Reshaping a nanobody interface with CutA

The starting design was a nanobody that sat with its CDR2 and CDR3 loops against CutA, a divalent-cation tolerance protein from Planctomycetia. All structures and binding effects here are computational predictions, with no experimental measurements behind them.

Target sequence: MPGEIIQIVTTTSEKESAEKIGAQILNRRLGACVQISGPVESSYWWNGRIETAREYLCTIKTVKEKFAQVERTILETHPYDKPEILATAVVEISTDYKAWLMEQLKPVKKAAPVKEENS

Starting nanobody: QVQLVESGGGLVQPGGSLRLSCAASGFTLGKYSMTWVRQAPGKGPEWIATIFSKGMTSYADSTKGRFTISRDNAKNTLYLQMTSLKPEDTALYYCARETYYPHGGVTIDYRGPGTQVTVSS

The predicted pose of the binder on its target:
């Protein structure tokens, strides 16, 4: 469905990694907002034992049509070779926030040179 | 055939510097996560630094600020620049190719035989 809103989550071991991923997503207009949260404690099975890790969540607000590009961008940047990448559907969204979100996902046109100003 | 061969070790005085090299053959080094590990006599292996397949780096606290991991993809070679060396840095240093799984699980795909670094006056 065109315009279906999703949130995409990936996790990293270091906050800086999540920040780099988020910056790439925003710079490419693939997400309207990136939220970095944590630390969280991840518990998971590895080599027959439950291991724990301190991780950071990188949450990206975007549209379903951009999932493949977001996934590719995460995979290009993420320190893990096989990272967690999950999408969840946003079933309701306030009208004004949706309008703002959709506006941020438009491609950036090349801008004229910015005049330097003294403040 | 995948091979990793380290060089550049040797005897150095405290406060000195060394640059270790890890020459890779049989694969494109820049497509993989590469790690330096050291092992002192009678001790277990100690992770030093990783350059992830996508170019991000991470360092152990014990060597952060003194050691720098880098790679030269044209030469298919991994480097470890070590400065401000201390006697406790004395160890066998080896490089490894790794694969990182969700939540930080890691496998060591290949490792080299290592190069000895000895820090002594």
């Amino acid at each position: 469905m065109p315009g279906e809103i999703i949130q995409i989550v990936t996790t990293t071991s270091e906050k800086e990694s999540a920040e780099k991923i988020g910056a790439q997503i925003l710079n490419r207009r693939l997400g309207a907002c990136v939220q970095i949260s944590g630390p969280v404690e991840s518990s998971y099975w590895w080599n027959g034992r439950i291991e724990t890790a301190r991780e950071y969540l990188c949450t990206i607000k975007t549209v379903k049509e951009k999932f493949a590009q977001v996934e590719r961008t995460i995979l290009e940047t993420h320190p893990y070779d096989k990272p967690e990448i999950l999408a969840t559907a946003v079933v309701e969204i306030s009208t004004d926030y949706k309008a703002w979100l959709m506006e941020q996902l438009k491609p950036v046109k090349k801008a004229a040179p910015v005049k330097e100003e003294n403040s | 055939q995948v091979q990793l061969v380290e060089s550049g070790g040797g005897l150095v005085q405290p406060g000195g510097s060394l640059r270790l090299s890890c020459a890779a053959s049989g694969f494109t080094l820049g497509k993989y996560s590469m790690t330096w590990v050291r092992q002192a006599p009678g001790k277990g292996p100690e992770w030093i630094a990783t350059i992830f397949s996508k170019g991000m780096t991470s360092y152990a606290d014990s060597t952060k600020g003194r050691f720098t991991i880098s790679r030269d993809n044209a030469k298919n070679t991994l480097y470890l620049q070590m400065t401000s060396l201390k006697p406790e840095d004395t160890a066998l240093y080896y490089c490894a190719r790794e694969t990182y799984y969700p939540h930080g699980g890691v496998t060591i795909d290949y490792r080299g035989p290592g190069t000895q670094v000895t820090v002594s006056s």

Residues are numbered sequentially along each chain, not by an antibody scheme. CDR2 lay across CutA's L75 to D81 stretch and reached toward E14 and S17. CDR3 paired its backbone with the target loop at D81 and K82, then spread over Y44 and W46 on a nearby strand. Each round altered the best design so far, called the baseline.

Round 1 made the CDR2 change M56R, which was predicted to bind worse. Methionine had rested against CutA's S17, K20, T77 and P79, while the arginine variant could not be placed reliably. A long, positive side chain may be unwelcome near K20, though that is only an inference. The start remained the baseline.

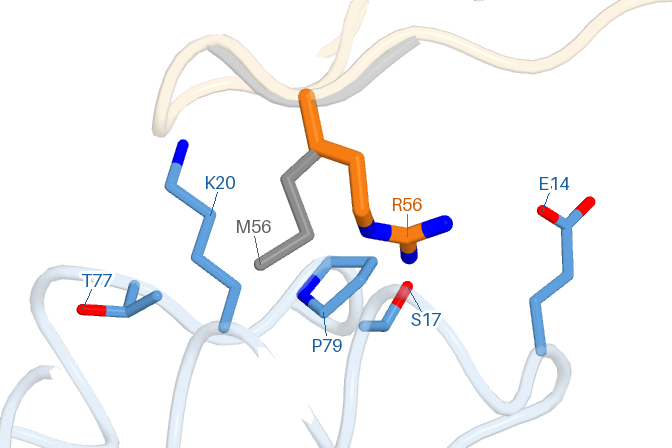
M56R overlaid on the earlier pose near CutA's S17, K20 and P79, with the old side chain gray, the new one orange and target residues blue. Each close-up shows one of several predicted models, with close polar atoms joined by dashes; the text goes by what most predictions agree on, which may be fewer bonds.

Round 2 paired S58E in CDR2 with P102W in CDR3, and the calculation favored the pair. Proline had touched only CutA's K82; tryptophan also reached W46 and E84 and made a backbone hydrogen bond with K82, plausibly using the amide hydrogen that proline lacks. Glutamate traded serine's hydrogen bond to target E14 for one to S13, bringing like charges close together. The tryptophan looks more helpful, but neither change was isolated. Both were kept.

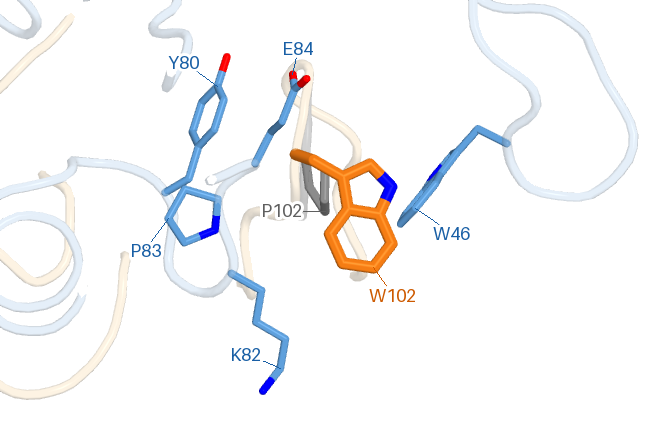
P102W beside CutA's W46, K82 and E84.

Round 3 combined E58R with W102P and was predicted to destabilize the complex. Arginine formed a salt bridge with CutA's E14, while proline gave up the backbone bond and the packing against W46 and E84. Better charge pairing apparently could not cover that loss, and the baseline stood.

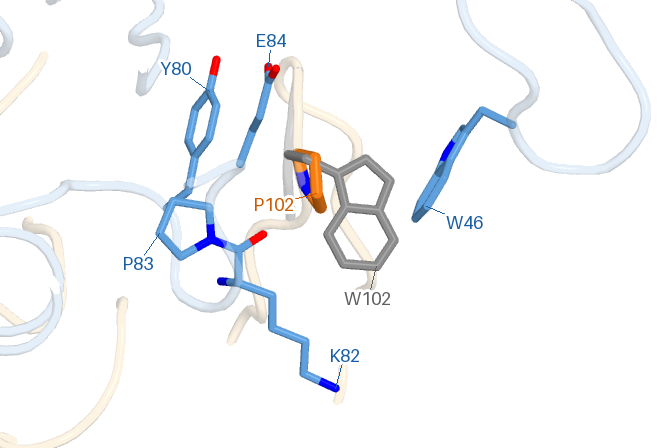
W102P beside CutA's W46, K82 and E84.

Round 4 tried M56E with E58R, giving an expected stronger binder. Glutamate stayed against CutA's P79 and added a hydrogen bond to S17. Arginine preserved the bond to target S13 and replaced the like-charge contact with E14 by a salt bridge, this time with the nanobody's W102 in place. Both changes entered the baseline.

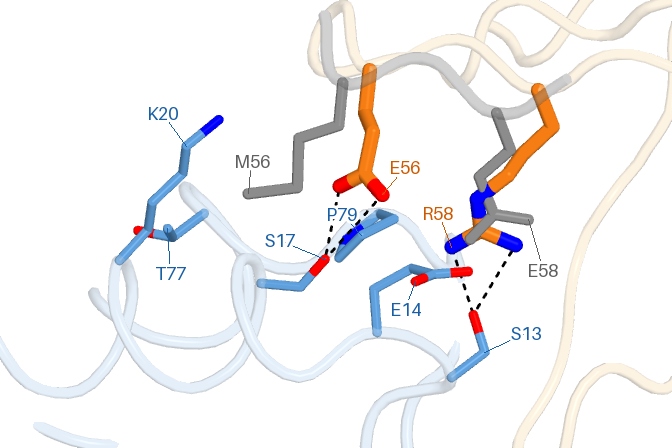
M56E and E58R near CutA's S13, E14, S17 and P79.

Round 5 tested R58S, which was predicted to bind much worse. Serine found no lasting partner, losing the salt bridge and packing with CutA's E14 and the bond to S13. This single change showed how much arginine mattered here, probably through both reach and charge, and R58 stayed.

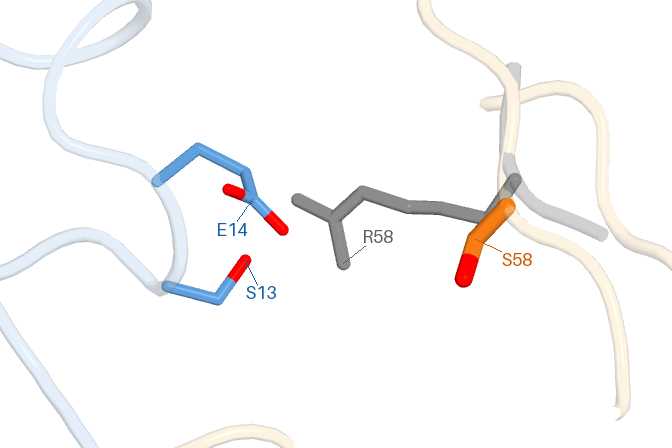
R58S near CutA's S13 and E14.

Round 6 introduced F52E in CDR2 and V106I in CDR3, a pair strongly disfavored by the calculation. Phenylalanine had lain against CutA's P79 and Y80, while valine only grazed W46. No dependable pose emerged for the variant. Putting a charge against those rings is a plausible cause, although the isoleucine may share the blame. Neither was kept.

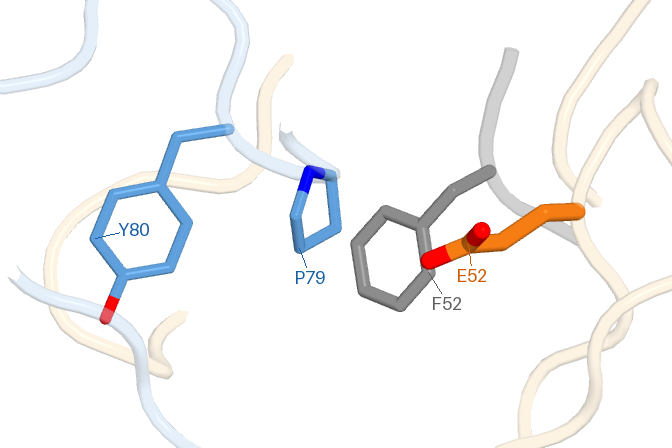
F52E beside CutA's P79 and Y80.

Round 7 made E56Q, with essentially no change in predicted binding. Glutamine kept the contact with CutA's P79 and hydrogen-bonded to the T77 backbone instead of S17. A negative charge therefore seemed unnecessary at this position, but the baseline retained glutamate.

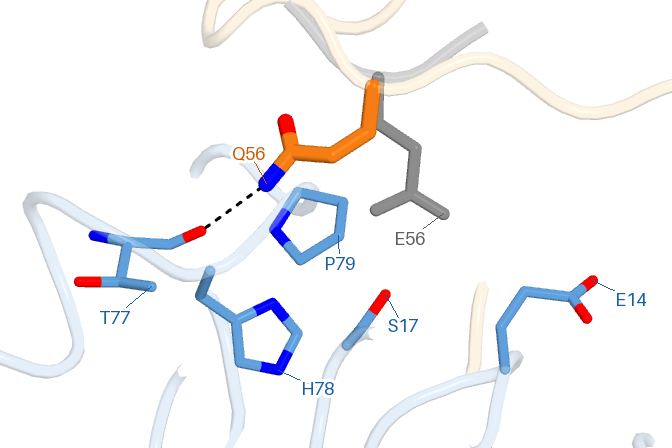
E56Q near CutA's S17, T77 and P79.

Round 8 brought E98A, near the start of CDR3, and was predicted to stabilize the complex. Both side chains only brushed CutA's D81, so direct contacts do not explain the gain. Removing an acid near that aspartate may have eased repulsion, or the loop may have settled differently. Alanine was carried forward.

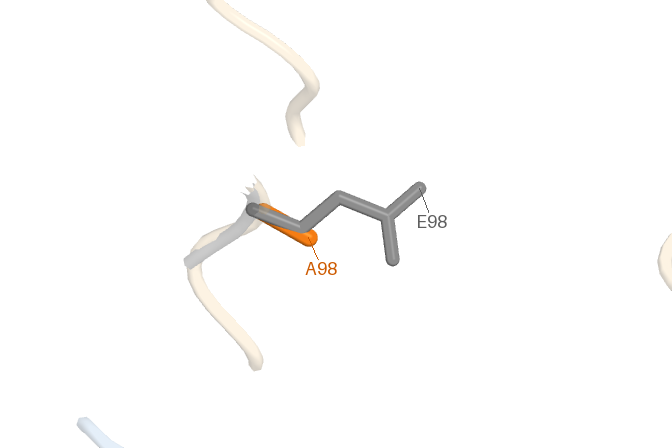
E98A, with no target residue close enough to be drawn.

Round 9 tried Y100T in CDR3, yielding an expected weaker binder. Threonine preserved the backbone bonds to CutA's D81 and K82, still touched Y80, and even added hydrogen bonds to D81. Those additions apparently did not replace what tyrosine offered, perhaps a broader fit against Y80. The change was dropped.

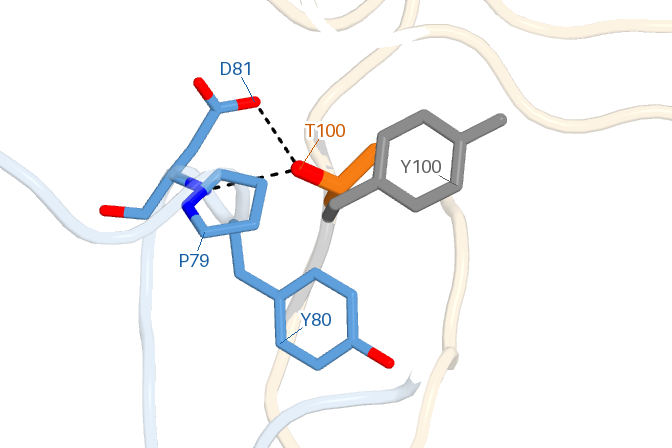
Y100T beside CutA's P79, Y80 and D81.

Round 10 joined K54A in CDR2 with Y100F and was predicted to bind worse. Lysine had hydrogen-bonded to the backbone of CutA's L75, H78 and Y80, where a helix gives way to a loop; alanine hardly reached the surface. Phenylalanine kept tyrosine's contacts, though the nanobody's F52 lost touch with target Y80. The missing lysine is the likelier cause, but the pair cannot prove it. Both were discarded.

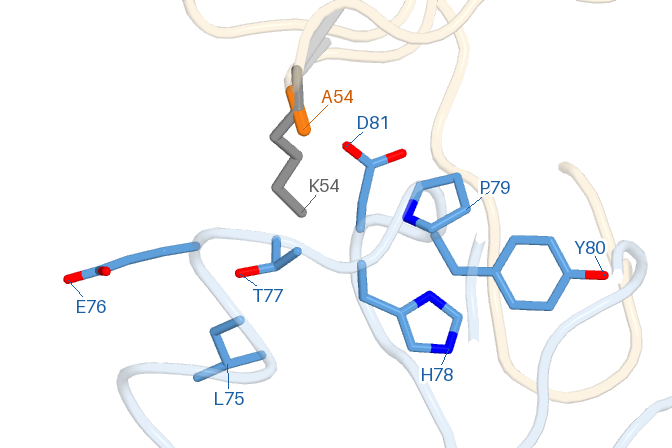
K54A beside CutA's L75, E76, H78 and Y80.

Round 11 revisited E56Q, now alongside A98, and the calculation rated it about even with the baseline. The hydrogen bond again moved from CutA's S17 to the T77 backbone. The nanobody's R58 also lost its packing on E14 and its bond to S17, without evident net cost. Glutamate stayed.

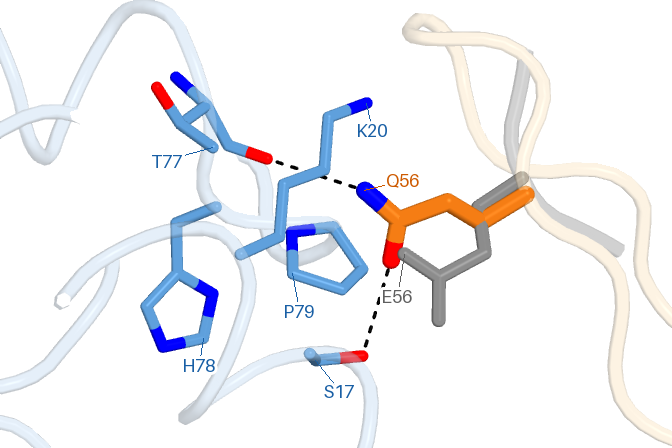
E56Q near CutA's S17, K20, T77 and P79.

Round 12 made T107V in CDR3, leaving predicted stability about the same. Threonine had skimmed CutA's W46, and the similarly sized, more hydrophobic valine settled against it. That extra contact brought no clear benefit and was not adopted.

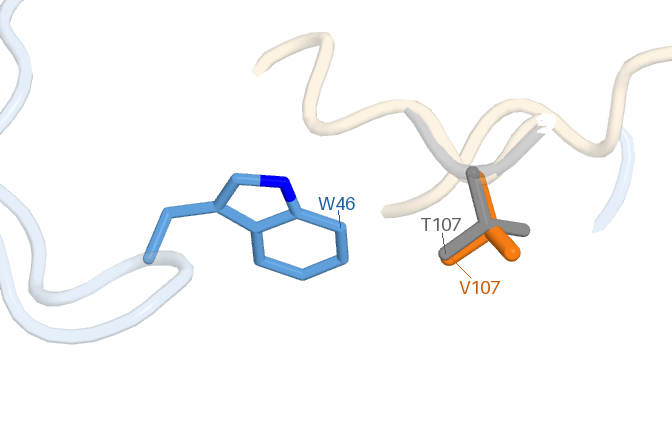
T107V beside CutA's W46.

Round 13 tested Y101W in CDR3, which was expected to bind about as well as the baseline. Either ring contacted CutA's W46 and K82. Elsewhere, the nanobody's T107 gained contact with W46 while its F52 lost contact with Y80. The site seemed to accept either aromatic residue, and tyrosine remained.

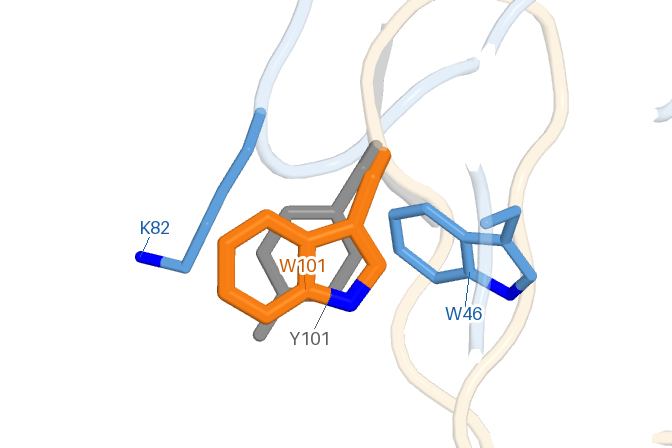
Y101W beside CutA's W46 and K82.

Round 14 combined G105I and T107W in CDR3 and was disfavored by the calculation. Isoleucine pressed against CutA's Y44 and W46, which glycine had scarcely reached, but tryptophan found no stable contact. The nanobody's Y101 also left W46, and its R58 lost the E14 salt bridge. The added bulk may have shifted the whole interface. Neither change was retained.

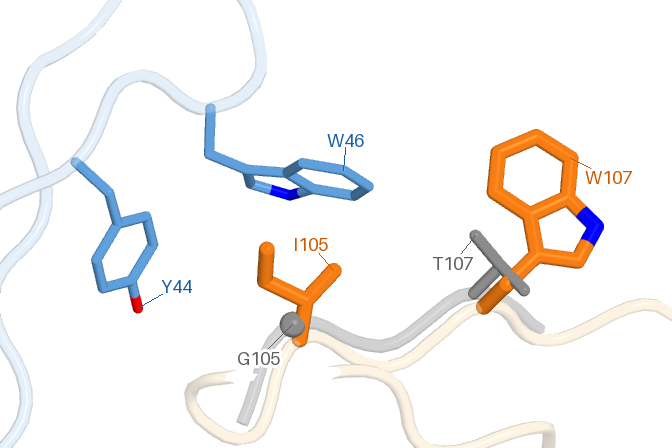
G105I and T107W near CutA's Y44 and W46.

Round 15 paired K54F with Y101W and was predicted to destabilize the complex severely. The variant had no trustworthy pose and was set aside. Since Y101W alone had been neutral, the loss points to K54F, or to its combination with tryptophan. Phenylalanine cannot donate the hydrogen bonds that lysine made to CutA's backbone.

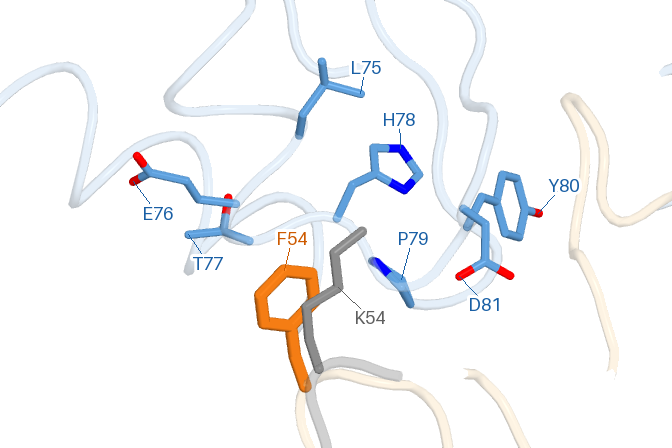
K54F beside CutA's L75, H78 and Y80.

Round 16 introduced S33N in CDR1 with G105S, producing an expected weaker binder. Asparagine kept a hydrogen bond to CutA's D81, and the new serine bonded to Y44 and E51 while touching W46. However, the nanobody's S53 lost its bond to D81, and its K54 lost the bond to Y80. Gains at the edge may have been outweighed by disruption at the center. The baseline held.

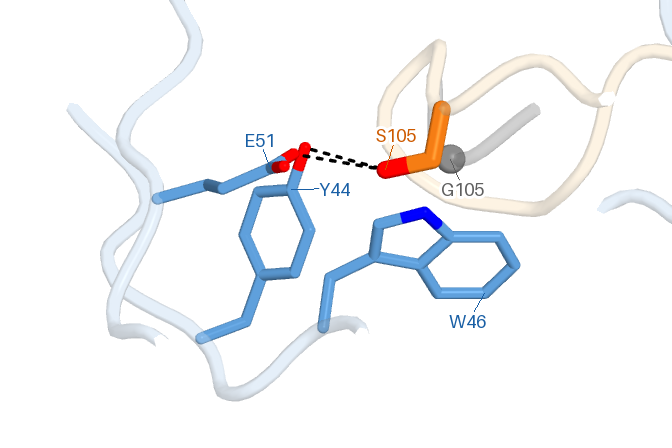
G105S near CutA's Y44, W46 and E51.

Round 17 made Y100H, which was predicted to bind worse. Histidine retained the packing on CutA's Y80 and the backbone bonds, while the neighboring nanobody residue T99 lost contact with K82. The contacts explain little, though this and Y100T both fit a preference for tyrosine's larger ring. Tyrosine stayed.

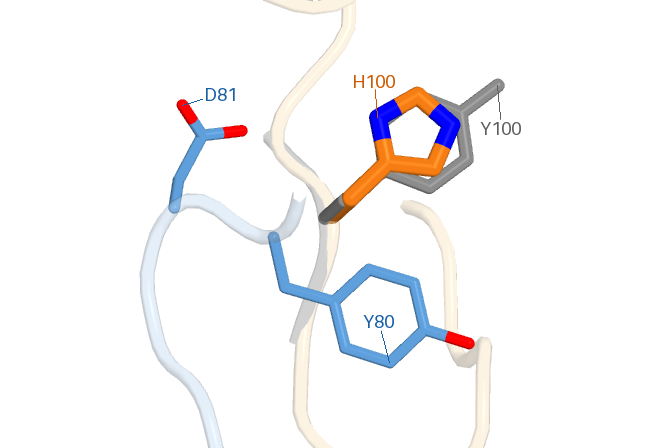
Y100H beside CutA's Y80 and D81.

Round 18 tried S33R, and the calculation strongly disfavored it. Serine had hydrogen-bonded to CutA's D81, whereas the arginine variant could not be positioned with confidence. Despite its complementary charge, arginine was probably too large for the space around that aspartate. It was not kept.

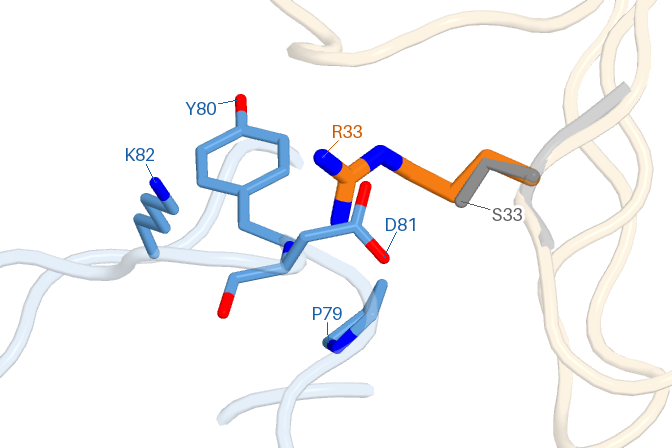
S33R overlaid on the earlier pose near CutA's Y80, D81 and K82.

The best design overall was the baseline set in round 8. It carried M56E, S58R, E98A and P102W relative to the start and was predicted to bind far better, with a confidently modelled interface.

Final nanobody: QVQLVESGGGLVQPGGSLRLSCAASGFTLGKYSMTWVRQAPGKGPEWIATIFSKGETRYADSTKGRFTISRDNAKNTLYLQMTSLKPEDTALYYCARATYYWHGGVTIDYRGPGTQVTVSS

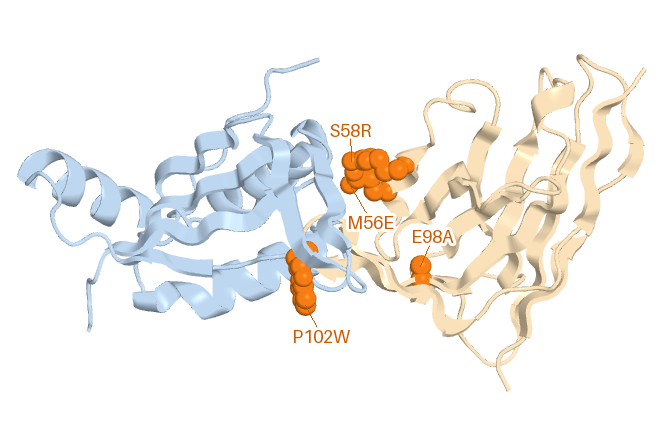
The final complex, with CutA pale blue, the nanobody pale orange and side chains that differ from the start as orange spheres.

The predictions favor a binder built around CutA's P79 to K82 loop. On the nanobody, small polar S33 and S53 bond to target D81, F52 and Y100 lay aromatic rings against Y80, and K54 donates hydrogen bonds to the target backbone. Nanobody positions 100 and 102 pair with that loop through their own backbones, and designs with tryptophan at 102 fared better than those with proline. Arginine at 58, facing CutA's E14, is strongly favored. There is more freedom at the binder's position 56, which accepts glutamate or glutamine, at 101, which accepts tyrosine or tryptophan, and at 107, which accepts threonine or valine. At 98, alanine is preferred to glutamate.

The calculations argue against arginine at the binder's 33 or 56, serine at 58, and threonine or histidine at 100. With less certainty, because the changes came in pairs, they also discourage an acid at 52, losing lysine at 54, and adding bulk at 105 and 107 together. New contacts at the edge are not expected to help if they disturb the bonds to CutA's central loop or the salt bridge to its E14.